The target is a putative pterin-4-alpha-carbinolamine dehydratase.

Target sequence: MKDNQLVHLQQGNCKPCEGGVAPLKRNEFQPYLDAISGWNAVDEKKIEKDFKFKNFKEALAFVDKVGEIAEKEGHHPDMYLHGWNKVKLTLSTHAIGGLSINDFILAAKVDQQSTITTLT

Starting nanobody, numbered sequentially along the chain: EVQLVESGGGLVQPGGSLTLSCAASGFDFKAYTMAWYRQAPGKKRELVAGIISDGGTKYMDSVKGRFTISRDNAKNSVYLQMNSLRAEDTAVYYCAARRAVNEELQYWGQGTLVTVSS

All structures and binding effects described here are computed, and nothing has been measured.

## Mutant 1: Ala31→His + Ala35→Tyr + Val101→Asn

Two CDR1 alanines become aromatic, and a CDR3 valine turns polar. The starting design, our first reference, has no reliable binding pose, so the old residues have no assignable contacts. The modelled interface deteriorates. The mutant cannot be placed reliably either, which leaves the cause open.

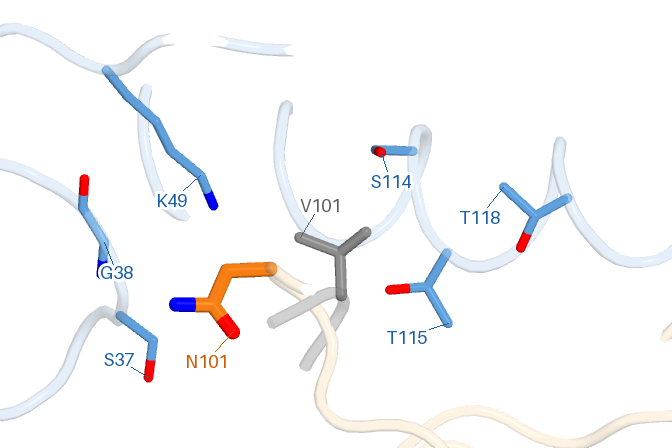
Val101→Asn, with the old side chain gray, the new one orange and target residues blue, including Ser37, Lys49 and Thr115. Only one of the repeated predictions is pictured each time, with dashes for its possible hydrogen bonds; a bond that most other predictions lack is treated as absent in the text.

## Mutant 2: Ala35→Gly + Ile52→Glu + Asn102→Pro

This set removes a methyl group in CDR1, adds a charge in CDR2 and constrains the CDR3 backbone, all at positions with unknown partners. It is predicted to impair binding. The pose remains uncertain, and the three effects cannot be separated.

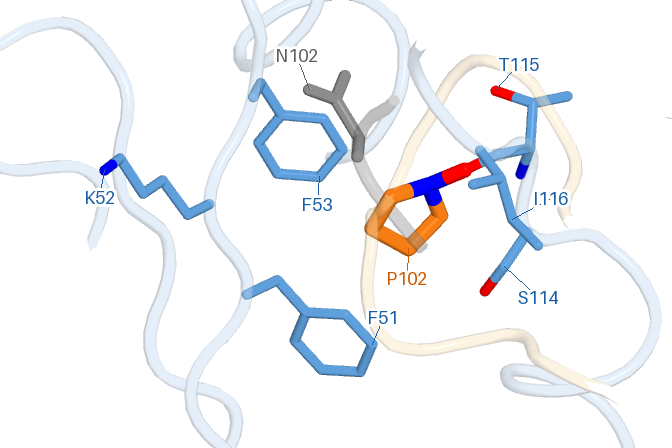
Asn102→Pro near target Phe51, Lys52 and Phe53, with the old binder laid onto the new pose.

## Mutant 3: Ile52→Asn

Here CDR2's Ile52, still without defined contacts, becomes a polar amide. The modelled interface deteriorates, and the starting design stays the reference. Position 52 may prefer a hydrophobic side chain, but there is no dependable pose to check that against.

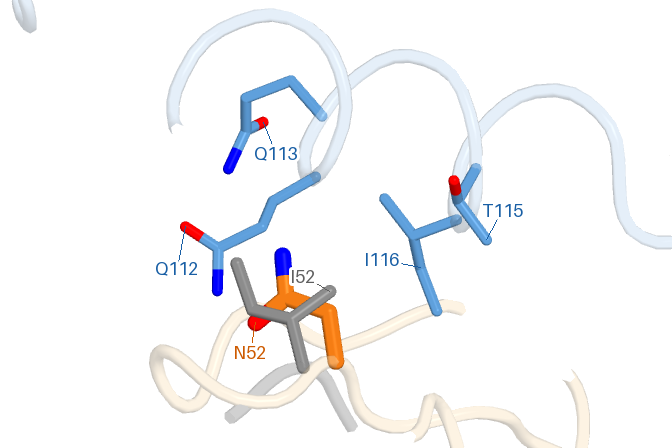
Ile52→Asn with target Gln112, Gln113, Thr115 and Ile116.

## Mutant 4: Thr33→Val

Thr33 in CDR1, whose partners are also unresolved, trades its hydroxyl for a methyl while keeping its branched shape. The modelled interface improves greatly, and this mutant becomes the reference.

The nanobody now has a well-defined pose, with Val33 against Thr115 in a helix near the target's C-terminus. Burying a hydroxyl without a good hydrogen-bond partner is costly, so valine plausibly fills the same space without that penalty.

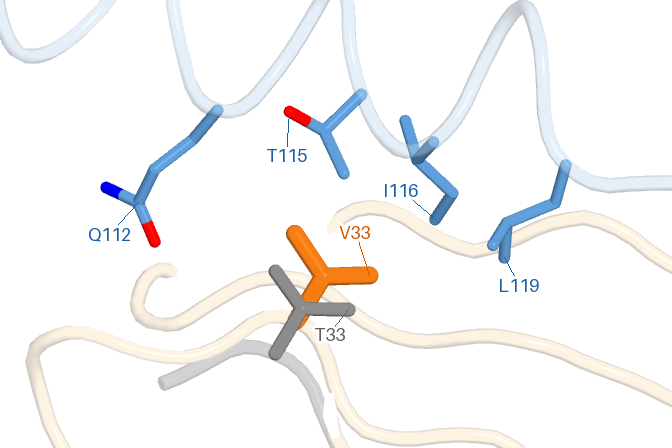
Thr33→Val with target Gln112, Thr115, Ile116 and Leu119.

## Mutant 5: Lys30→Glu + Ile52→Leu + Arg99→Tyr

In the reference, Lys30 (CDR1) rests on target Val7, and Ile52 lies against target Gln112 and Ile116. Arg99 (CDR3) forms a salt bridge with target Asp3 and a hydrogen bond to the backbone of target Ala35.

The combination is predicted to impair binding severely, and the pose becomes uncertain. Tyrosine cannot replace the salt bridge, making it a natural suspect, although the charge reversal at 30 or altered branching at 52 could also matter.

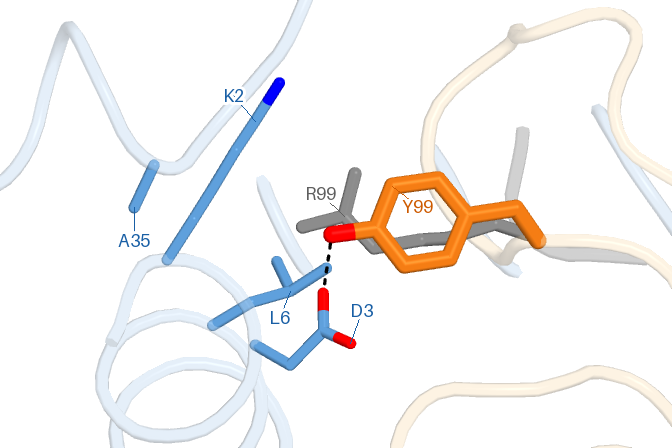
Arg99→Tyr with target Lys2, Asp3, Leu6 and Ala35.

## Mutant 6: Gly50→Ile

Gly50 in CDR2 only grazes target Ile116 and Leu119. With isoleucine there, the modelled interface deteriorates sharply and no reliable pose remains. Those hydrophobic neighbours might seem to invite a larger residue, but the absence of a side chain may be what lets them approach.

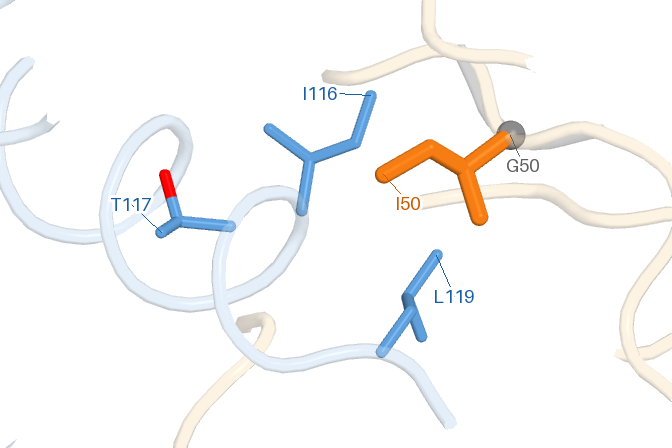
Gly50→Ile laid onto the earlier design's pose, beside target Ile116, Thr117 and Leu119.

## Mutant 7: Gly50→Tyr

The same glycine, lightly touching target Ile116 and Leu119, now receives a flat aromatic ring. This is predicted to impair binding heavily, again leaving the pose unresolved. Two differently shaped bulky residues fare alike, suggesting a lack of room or a backbone that needs glycine.

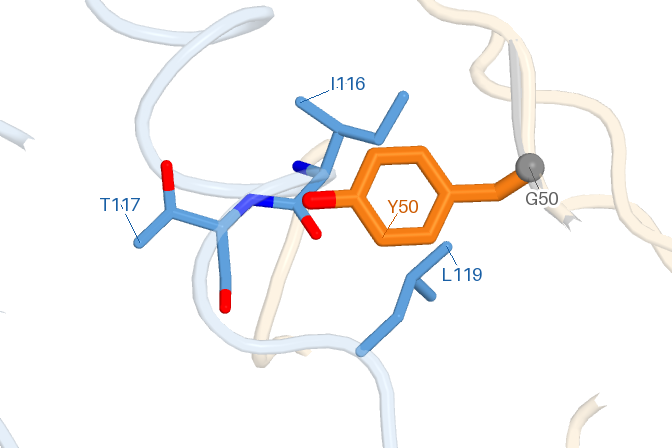
Gly50→Tyr laid onto the earlier design's pose, beside target Ile116, Thr117 and Leu119.

## Mutant 8: Val101→Gly

Val101 in CDR3 sits against target Ser114 and Thr115, and its backbone hydrogen-bonds to the latter. Removing the side chain is predicted to improve binding substantially, so Gly101 joins Val33 in the reference.

Gly101 keeps that backbone bond and adds one to target Lys49. Hydrogen bonds also appear from binder Ser53, Arg98 and Asn102 to target Gln112, Thr118 and Ser37, respectively. Glycine's small size and backbone freedom probably let the loop settle closer, outweighing the lost packing.

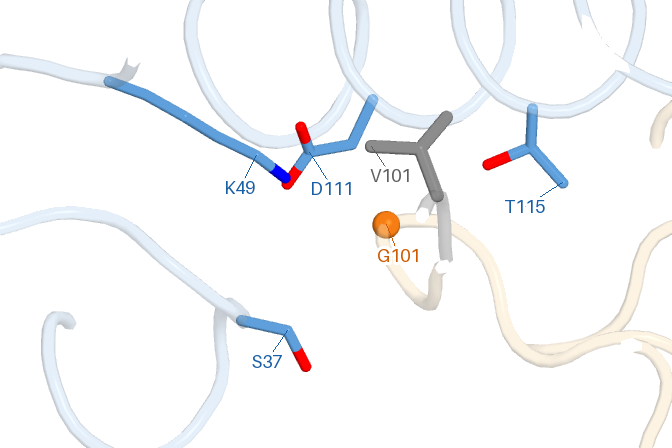
Val101→Gly near target Ser37, Lys49, Asp111 and Thr115, with the old binder laid onto the new pose.

## Mutant 9: Asp28→Thr + Lys30→Gly + Arg98→Ile

In CDR1, Asp28 contacts target Asp3 and Lys30 contacts target Val7. Arg98 in CDR3 leans on target Thr115 and hydrogen-bonds to target Thr118. The modelled interface improves, and all three mutations carry forward.

Thr28 still meets target Asp3, Gly30 just brushes target Val7 and Gln10, and Ile98 spans target Thr115 and Leu119. The hydrogen bonds from binder positions 98 and 102 disappear, as does Arg99's contact with target Leu6. Relieving repulsion between two aspartates and adding hydrophobic packing could outweigh those losses, but no single mutation can be credited.

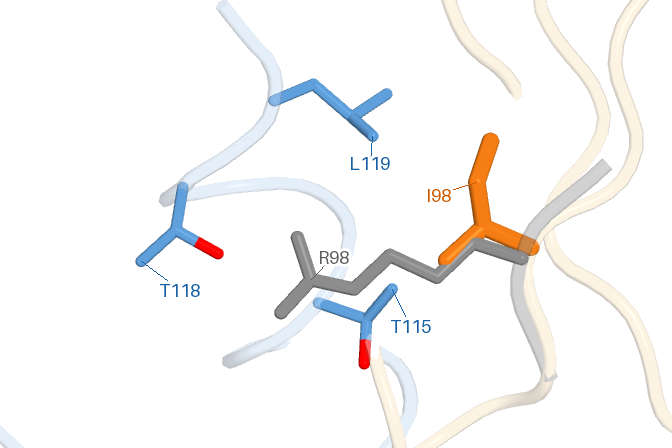
Arg98→Ile with target Thr115, Thr118 and Leu119.

## Mutant 10: Ile98→Tyr

Ile98, in contact with target Thr115 and Leu119, becomes aromatic. Predicted binding is essentially unchanged, and the reference keeps isoleucine. Tyr98 touches only target Leu119, where its broader surface may compensate for the missing contact.

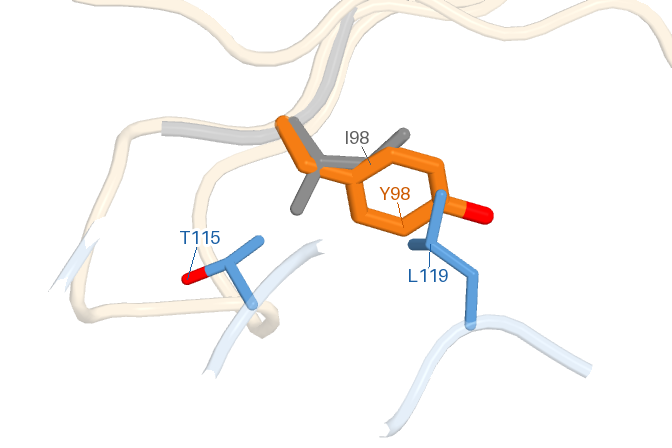
Ile98→Tyr with target Thr115 and Leu119.

## Mutant 11: Ala31→Thr

Ala31 in CDR1 rests against Asp3 in the target's N-terminal helix. Threonine here is predicted to impair binding. It keeps that contact and also reaches target Leu6 and Val7, so more contact need not mean a better fit. Crowding of the helix is one possible reason.

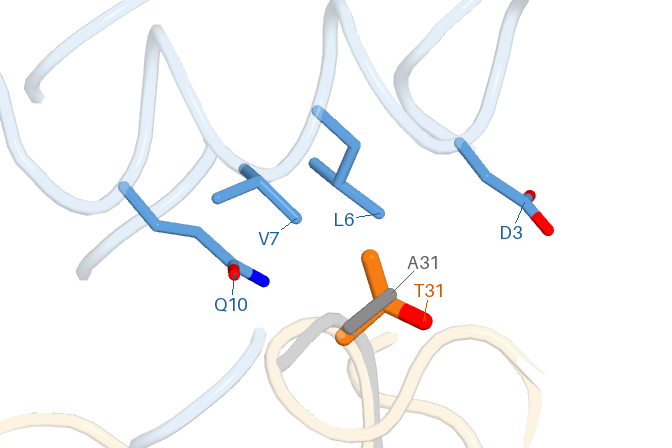
Ala31→Thr with target Asp3, Leu6, Val7 and Gln10.

## Mutant 12: Thr28→Ile + Gly30→Ile + Glu103→Pro

Thr28 touches target Asp3, Gly30 skims target Val7 and Gln10, and Glu103 in CDR3 hydrogen-bonds to target Thr118. With all three replaced, the modelled interface deteriorates.

Ile28 meets target Asp3 and Asn4, and Ile30 meets target Val7, while Pro103 has no lasting contact. Binder Arg99 also loses its bond to target Ala35. Added CDR1 bulk may shift the binder, though this mutant cannot isolate the cause.

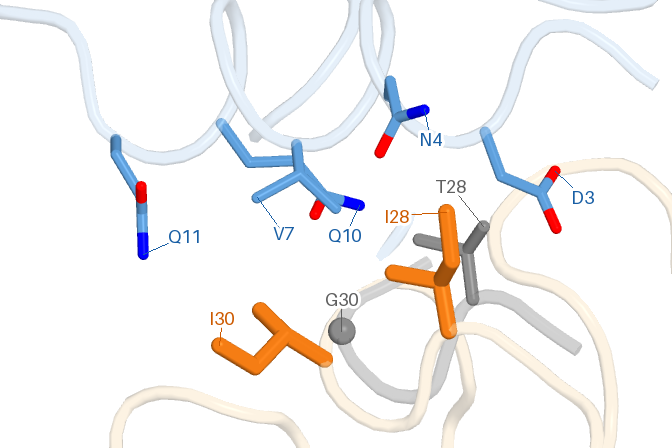
Thr28→Ile + Gly30→Ile with target Asp3, Asn4, Val7 and Gln10.

## Mutant 13: Ala31→Leu + Glu103→Pro + Glu104→Asp

Ala31 contacts target Asp3 and Glu103 bonds to target Thr118, whereas Glu104 in CDR3 has no consistent partner. These mutations are predicted to impair binding.

Leu31 extends to target Leu6 and Val7, Pro103 grazes target Thr115, and Asp104 stays unengaged. New hydrogen bonds link Thr28 to target Asp3 and the Gly30 backbone to target Gln10 and Gln112. However, Ser53 loses a bond to target Gln112, and Arg99 loses its bond to target Ala35. CDR1 may be gaining contacts at the other loops' expense.

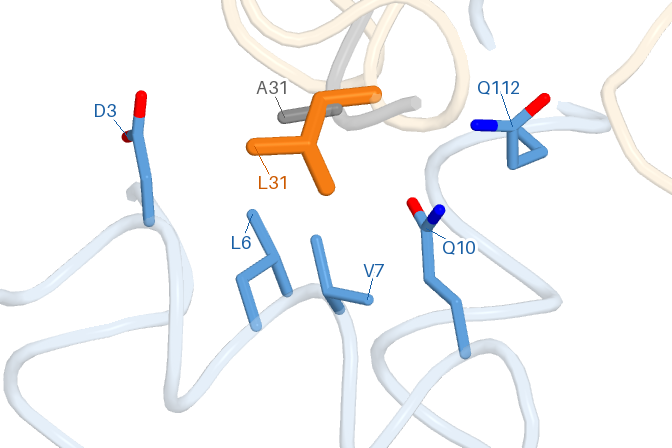
Ala31→Leu with target Asp3, Leu6, Val7, Gln10 and Gln112.

## Mutant 14: Ala31→Val

Ala31, next to target Asp3, now takes threonine's shape without the hydroxyl. The modelled interface deteriorates. Val31 adds contacts with target Leu6 and Val7, and Arg99's bond to target Ala35 is lost.

Since polar and nonpolar replacements both do worse, bulk or branching is the likelier problem. The lost bond cannot be the whole explanation, because the threonine mutant retains it.

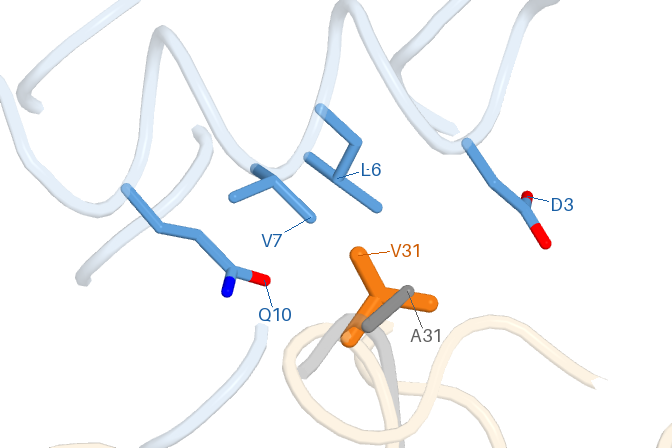
Ala31→Val with target Asp3, Leu6, Val7 and Gln10.

## Mutant 15: Glu103→Pro

Glu103, hydrogen-bonded to target Thr118, is now replaced on its own. The modelled interface holds about level, and the reference keeps glutamate. Pro103 makes no persistent contact, so the bond appears dispensable. This points toward the accompanying mutations as the trouble in mutants 12 and 13.

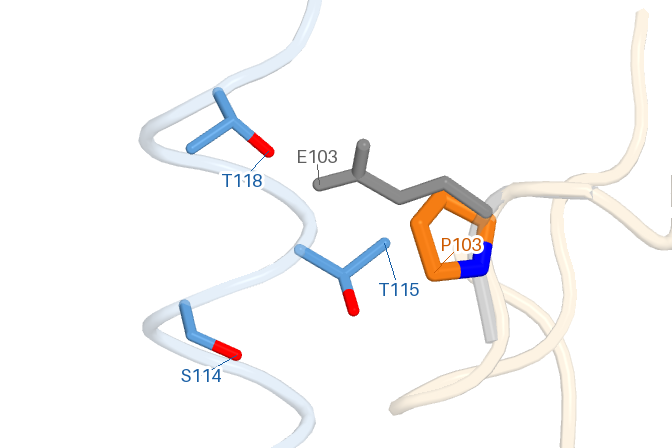
Glu103→Pro with target Ser114, Thr115 and Thr118.

## Mutant 16: Ile98→Phe

Phenylalanine replaces the isoleucine lying against target Thr115 and Leu119. Predicted binding stays about the same, so Ile98 remains. Like tyrosine, Phe98 retains only the contact with target Leu119, suggesting that several large hydrophobic shapes serve equally well here.

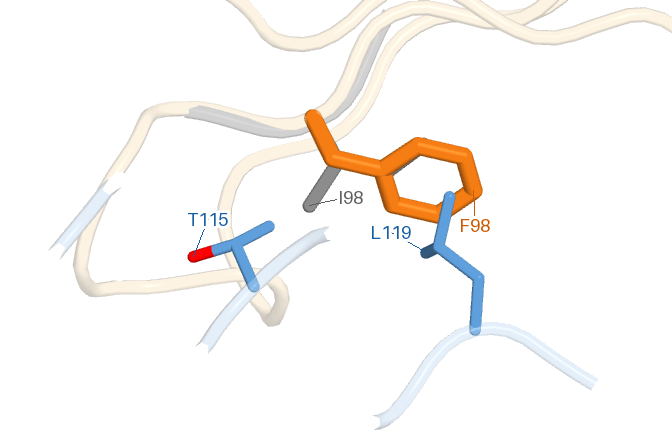
Ile98→Phe with target Thr115 and Leu119.

## What the predictions favor

The best design is mutant 9, which differs from the start by Asp28→Thr + Lys30→Gly + Thr33→Val + Arg98→Ile + Val101→Gly. Its interface is confidently modelled, and it is predicted to bind far better than the start.

Final sequence: EVQLVESGGGLVQPGGSLTLSCAASGFTFGAYVMAWYRQAPGKKRELVAGIISDGGTKYMDSVKGRFTISRDNAKNSVYLQMNSLRAEDTAVYYCAAIRAGNEELQYWGQGTLVTVSS

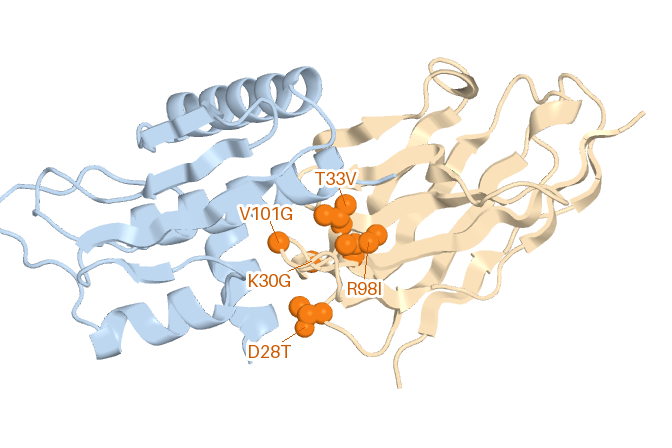
The final complex, with the target pale blue, the binder pale orange and side chains that differ from the start as orange spheres.

The predictions favor a mostly hydrophobic surface against the target's C-terminal stretch, from Gln112 to Thr120. Binder Val33, Ile52, Ile98 and Ala100 supply it, helped by framework Tyr37 and Leu47. Valine is strongly preferred to threonine at 33, while 98 accepts isoleucine, phenylalanine or tyrosine.

Polar contacts surround that surface. Binder Arg99 engages target Asp3 and Ala35, Ser53 bonds to target Gln112, and Lys58 reaches the backbone of target Thr117 and Leu119. These look worth keeping, though none is tested alone.

Small residues matter too: the predictions favor glycine at binder positions 50 and 101 and alanine at 31. Avoid adding bulk there, even where it promises extra contacts.